User: What surface does this minibinder cover on its target, a B30.2/SPRY domain-containing protein from Otophysi?

Target: KLLAELILSPKYSHQLTLDLNTVNKSLLLSESNRVITYTGTDQSYPDHPDRFDVYRQVLCRESVCGRCYWEVQWSGNIGVFISVSYKSISRKGGDECLFGRNDQSWSFFCTPSRYSFIHNNIETRLPVKHISSRIGVFVDHSAGTLSFYSVSDTMSLIYTFQTTFTQPLYPGFNIHKGSSVKLC

Starting binder: MKKTPKEQLEELLEELEEYEEENPDDEEVSSLVPFFRKMLKEDDEDDKKQNIDVMRALLKSLRQ

Computed backbone of the complex, before any changes:
């Protein structure tokens, strides 16, 4: 039985938007809060306690619970971080606010030729059969499952991480100069 | 003593350049070395800080 068939069904499709209240001031939200890009110019976002003040990060407005699947289109020669996080993650400081560098967050790093996974500041190089600018993410919250897929004309599992999730998870992104992310 | 973002990037760039020397066929790395060199020269300290984590992740992905 193919997992791809299950997670592509309407039951597991999930529509997400980027949360204007969490976005770092150097990032621009566009296309109905589905696209985030680095502009090099600080945006005029109101002060908000949930805003990432230090790093170029954003969370989605919606949590992903139960069994959820979504896809992300990314670009940029440096790469991007495609993440899930508890909302309790710090918004200031060093590693405690960086996706993947603490026990509050899990991050998938992708470049034009490489994939890796980062959690609790432990980095794992992942095997690559096909690089794609489109990444699928699947969460089964009750089972503690987090999976990443390379999506092109076919769907290929890259990695599955097993853990126990104790809080609602929010998709998130860390991006850099020349990079962008689109929620599909 | 706490290293500055510039000092941290200098160390990371040196590691990347060593990798490039050992792996001349790696076109991704070869395209990124000039980019990070330019960033080290031109970007302010806040921009340099933002790139430390991505360079760390990149280097780790190359050497595991």
């Amino acid at each position: 039985k193919l997992l791809a068939e299950l997670i592509l069904s309407p039951k597991y499709s999930h529509q997400l938007t980027l949360d204007l209240n969490t976005v770092n001031k150097s990032l621009l939200l566009s296309e109905s809060n589905r696209v985030i890009t680095y502009t090099g110019t600080d945006q005029s976002y109101p002060d908000h306690p949930d805003r990432f003040d230090v790093y170029r990060q954003v969370l989605c407005r919606e949590s992903v619970c139960g069994r959820c699947y979504w896809e992300v289109q990314w670009s940029g020669n440096i790469g991007v971080f495609i993440s899930v996080s508890y909302k309790s993650i710090s918004r200031k400081g060093g590693d405690e606010c960086l996706f993947g560098r603490n026990d509050q967050s899990w991050s998938f790093f992708c470049t034009p030729s490489r994939y890796s996974f980062i959690h609790n500041n432990i980095e794992t190089r992942l095997p690559v059969k096909h690089i794609s600018s489109r990444i699928g993410v699947f969460v089964d919250h009750s089972a503690g499952t987090l999976s990443f897929y390379s999506v092109s004309d076919t769907m290929s599992l890259i990695y599955t991480f097993q853990t126990t999730f104790t809080q609602p998870l929010y998709p998130g992104f860390n991006i850099h100069k020349g990079s962008s992310v689109k929620l599909c | 003593m706490k290293k500055t973002p510039k000092e941290q990037l200098e160390e990371l760039l040196e590691e990347l350049e060593e990798y490039e020397e050992e792996n001349p066929d790696d076109e991704e790395v070869s395209s990124l070395v000039p980019f990070f060199r330019k960033m080290l020269k031109e970007d302010d300290e806040d921009d340099k800080k933002q790139n430390i984590d991505v360079m760390r992740a990149l280097l780790k992905s190359l050497r595991q």

Model: It covers strands and loops where the target's hydrophobic Ile78, Phe81 and Phe109 are bordered by charged residues, including Arg56, Arg101 and Arg114. The binder's third helix supplies most contacts, helped by its second. All structures and outcomes here are model predictions, so experiments might show otherwise.

User: Does D46A with D53A improve binding?

Model: Yes, an improvement is predicted. In helix 3, Ala53 gives up a salt bridge with target Arg101 and packs against target Tyr55 as well as Leu98, surfaces that plausibly suit alanine. Ala46 only grazes the target, though neither mutation is tested alone. Both carry forward.

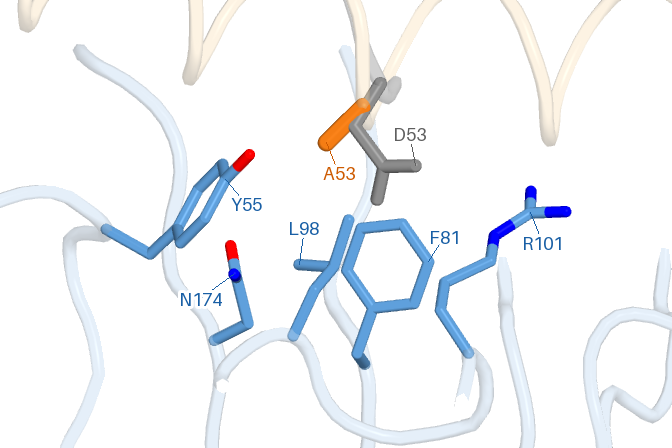
D53A, with the old side chain gray, the new one orange, and target residues including Tyr55, Leu98 and Arg101 blue. These views use one predicted model apiece and draw its polar contacts as dashes; some don't hold up in repeat predictions, and the text doesn't count them.

User: Could K49G with Q50L weaken the interaction?

Model: Yes, predicted binding is far weaker, with no reliable bound arrangement. In helix 3, Lys49 rests against target Val54 and Tyr55, while Gln50 hydrogen-bonds to target Asn174 and the Arg56 backbone. Leucine's side chain cannot make those bonds, and glycine may loosen the helix.

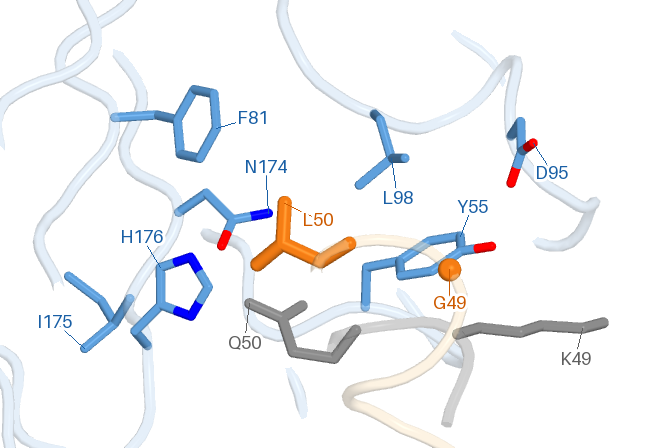
Q50L and K49G, with target Tyr55, Asn174 and His176.

User: Would D26S with R56K hurt the binder's grip?

Model: Yes, predicted binding drops sharply, and the binder's placement becomes uncertain. Its loop residue Asp26 pairs with target Arg114, and its helix 3 Arg56 with target Asp95. Serine removes a charge, while lysine keeps one but offers fewer hydrogen bonds. Either could matter.

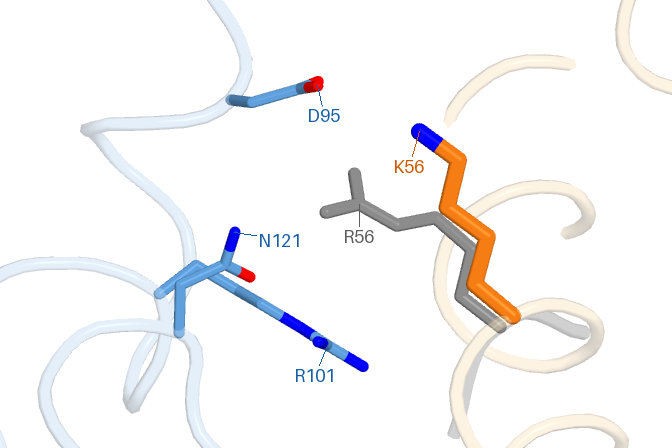
R56K, with target Asp95, Arg101 and Asn121.

User: Would the D26N, Q50R mutant bind weaker than the best design so far, or stronger?

Model: Much weaker, by prediction, with no dependable structure. Asparagine cannot keep the salt bridge to target Arg114, and arginine at position 50 would bring a positive charge beside target Arg56, possibly repelling it.

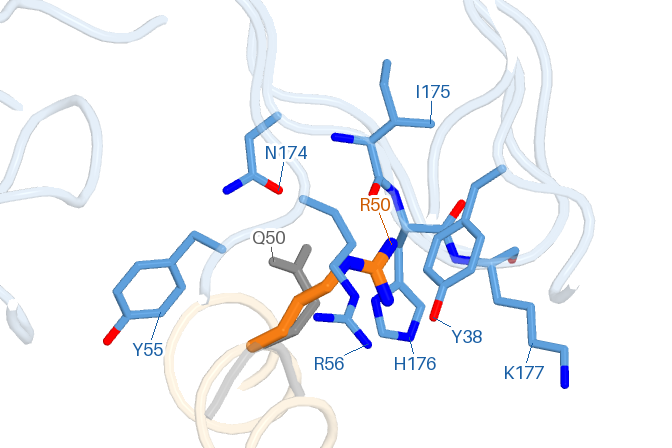
Q50R laid onto the earlier design's pose, with target Arg56, Asn174 and His176.

User: Is L32N with S61N bad news for binding?

Model: Yes, very bad in the predictions, which settle on no clear complex. Leu32 in helix 2 touches target Ile78, and Ser61 in helix 3 bonds through its backbone to target Arg125. Asparagine could retain that backbone bond, so losing a hydrophobic partner for Ile78 is a plausible, unproven cause.

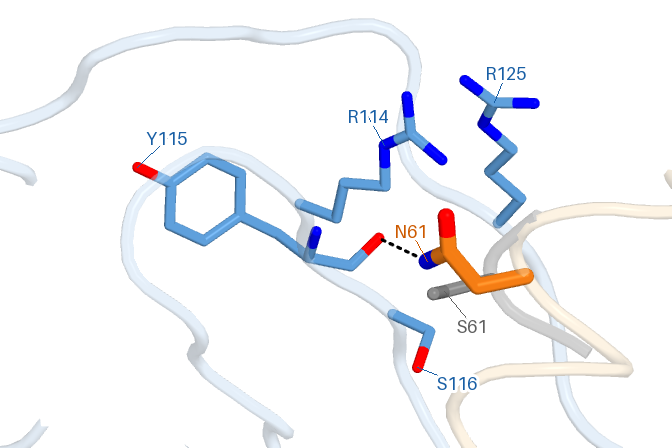
S61N, with target Arg114, Ser116 and Arg125.

User: Is Q50W with A53F an improvement?

Model: No, it is a large predicted regression, without a trustworthy fit. Gln50's hydrogen-bonding amide disappears, and a ring replaces the small Ala53 beside target Tyr55 and Leu98. Two bulky aromatics one helical turn apart may overcrowd this patch.

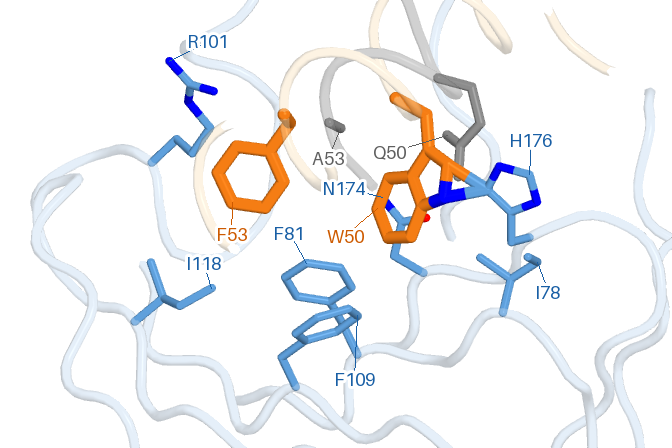
Q50W and A53F, with target Phe81, Arg101 and Asn174.

User: Could D47W, K49L, V54L and Q64S weaken the interaction?

Model: Yes, severe weakening is expected, and the new contacts are unresolved. Helix 3's Asp47 gives up the carboxylate that binds target Tyr38 and Arg56. The other mutations alter side chains lying against target Tyr55, His176 and Arg125, so the cause cannot be singled out.

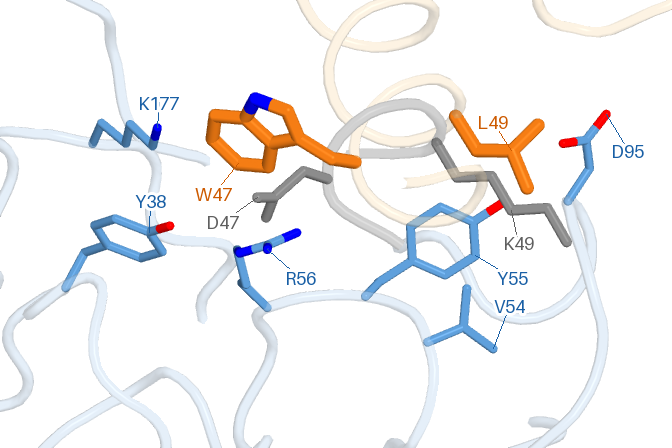
D47W and K49L, with target Tyr38, Tyr55 and Arg56.

User: Would D26Y with Q50L hurt the grip?

Model: Yes, modelled binding is far weaker, with no convincing placement. This again removes both a charge facing target Arg114 and the amide bonding to target Asn174, suggesting that at least one matters.

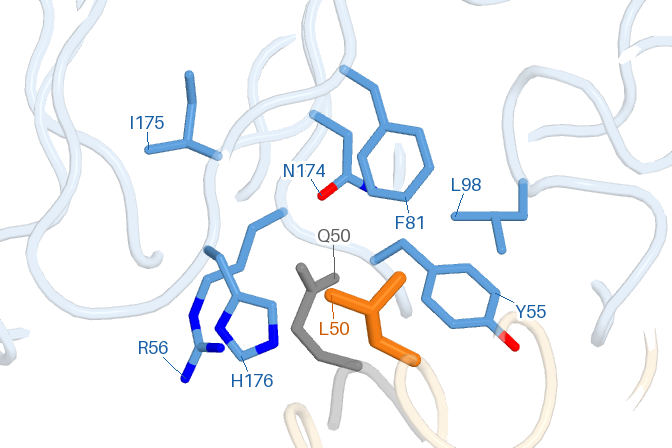
Q50L, with target Tyr55, Arg56 and Asn174.

User: Would the L32M, R56G, L58I, Q64S mutant bind weaker or stronger?

Model: Probably neither; predicted binding is roughly equal, so these mutations are not kept. Met32 retains target Ile78 and adds Thr111, Ile58 meets target Phe109, and Ser64 only brushes target Arg125. Gly56 loses the bridge to target Asp95, which therefore seems dispensable or compensated. That casts more suspicion on D26S in its earlier pairing with R56K.

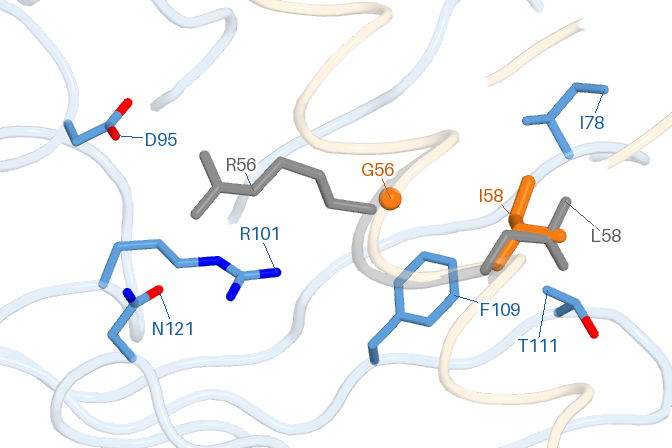
R56G and L58I, with target Asp95, Arg101 and Phe109.

User: Is E28T with A46S bad news for binding?

Model: Yes, it is predicted to be worse. Glu28 in helix 2 hydrogen-bonds to target Thr111 and Ser113 and pairs with Arg114; the shorter, neutral threonine keeps only Ser113. Ser46 gains hydrogen bonds to target Arg56 and the Val54 backbone, apparently without making up the difference.

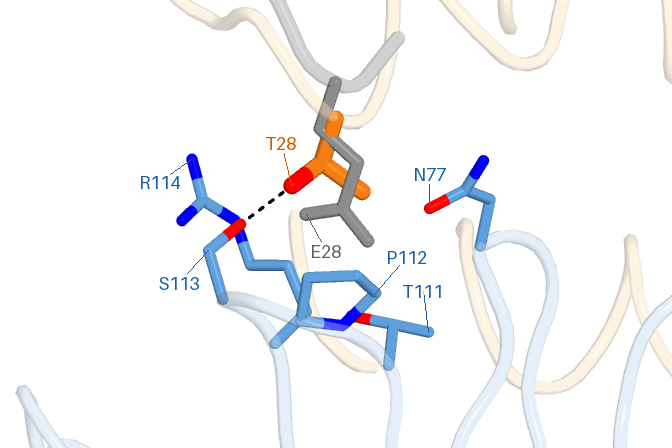
E28T, with target Thr111, Ser113 and Arg114.

User: Do V29A, F35I, L58I and L62R improve binding?

Model: No, computed binding regresses badly, leaving the complex ill-defined. Helix 2 loses the Phe35 ring that lies against target Ile78 and His176, while Arg62 would put a like charge where leucine meets target Arg114. Both seem likelier causes than mutating Val29, which has no steady target contact, or the previously tolerated L58I.

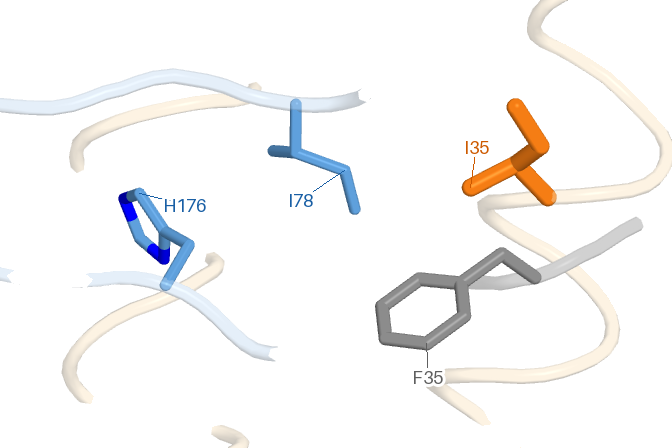
F35I, with target Ile78 and His176.

User: Could R56H, A57I, L62Y and Q64V weaken the interaction?

Model: Yes, weakening is predicted. His56 and Val64 lose steady contact, while Tyr62 stays against target Arg114. Ile57 keeps alanine's contacts with target Phe81 and Phe109 and adds Ile118 and Glu123, but packing on target Leu98 and His176 diminishes elsewhere. The extra bulk may shift helix 3.

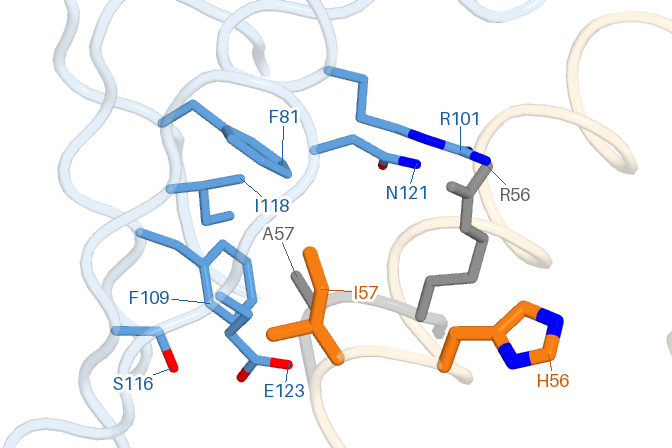
A57I and R56H, with target Phe81, Phe109, Ile118 and Glu123.

User: Would Q50Y with A57W hurt the grip?

Model: Yes, greatly, according to the predictions, and no credible binding mode emerges. Tyrosine is unlikely to reproduce Gln50's hydrogen bonds, and tryptophan may be too large for the space Ala57 occupies against target Phe81 and Phe109.

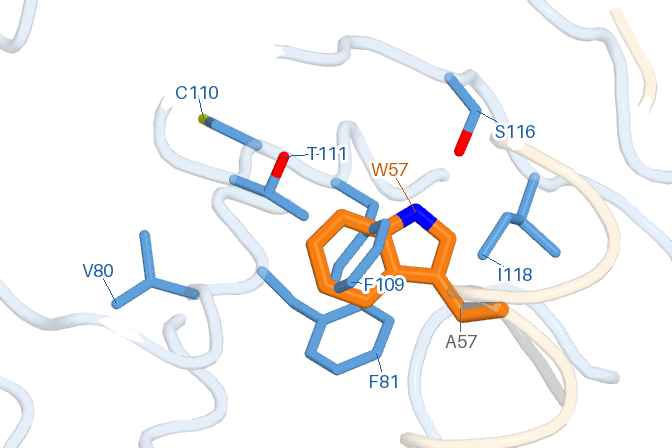
A57W laid onto the earlier design's pose, with target Phe81, Phe109 and Ile118.

User: Would the E28Y, S61Q mutant bind weaker or stronger?

Model: Stronger, the predictions say. Tyr28 gives up the salt bridge to target Arg114 but lies across target Thr111, Pro112 and Ser113 and hydrogen-bonds to the Ile78 backbone. Gln61 keeps its backbone bond to target Arg125, while its longer side chain reaches target Arg114 and hydrogen-bonds to Ser116. Broader contact at either site may outweigh the lost charge. Both mutations carry forward.

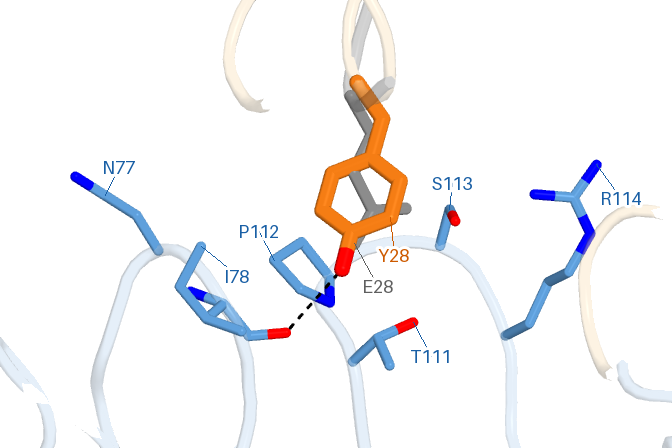
E28Y, with target Ile78, Thr111, Pro112 and Ser113.

User: Are S30G, N51D, L58T and K60T bad news for binding?

Model: No, good news: predicted binding improves, and all four are kept. In helix 3, Asp51 retains asparagine's hydrogen bond to target His176, which its charge may strengthen, and neighbouring Gln50 gains a bond to that histidine. Thr60 still meets target Glu123, Thr58 eases off target Phe109, and Gly30 makes no steady contact. These modest shifts do not clearly explain the gain.

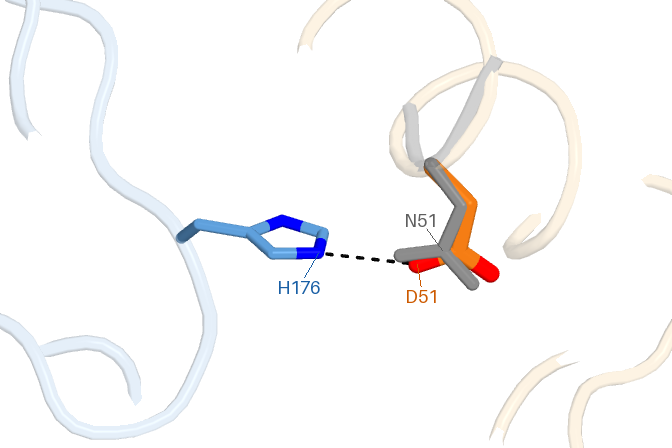
N51D, with target His176.

User: Which design is best overall?

Model: That last mutant, which combines D46A, D53A, E28Y, S61Q, S30G, N51D, L58T and K60T. It has a confidently modelled interface and is predicted to bind far better than the starting design.

Final binder: MKKTPKEQLEELLEELEEYEEENPDDEYVGSLVPFFRKMLKEDDEADKKQDIAVMRATLTQLRQ

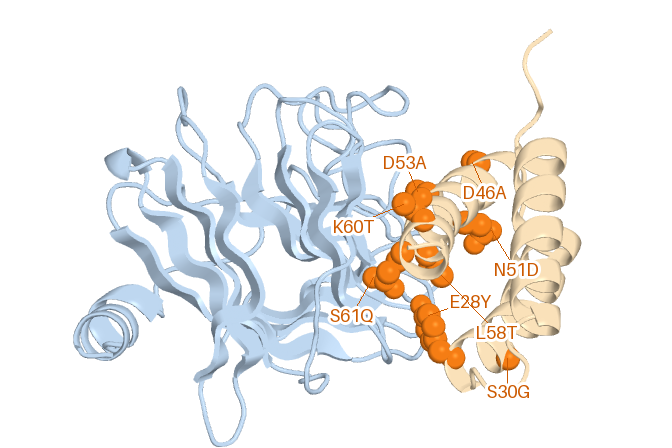
The final complex, with the target pale blue, the binder pale orange, and side chains that differ from the start as orange spheres.

User: What does this target want from a binder?

Model: The predictions favor small nonpolar side chains along helix 3: Ala53 against target Tyr55 and Leu98, Val54 against His176, and Ala57 against Phe81 and Phe109. Beside them, the binder's Gln50 and Asp51 supply hydrogen bonds around target Asn174 and His176, and its Gln61 reaches target Ser116. From helix 2, the large side chains of Tyr28, Leu32 and Phe35 cover target Ile78. The binder's acidic Asp26, Asp43 and Asp47 pair with target Arg114, Lys177 and Arg56, respectively.

The predictions disfavor mutants that replace Gln50 or Asp26, add bulk at 53 or 57, or make position 32 polar. Since every mutation comes with others, each of these preferences is an inference.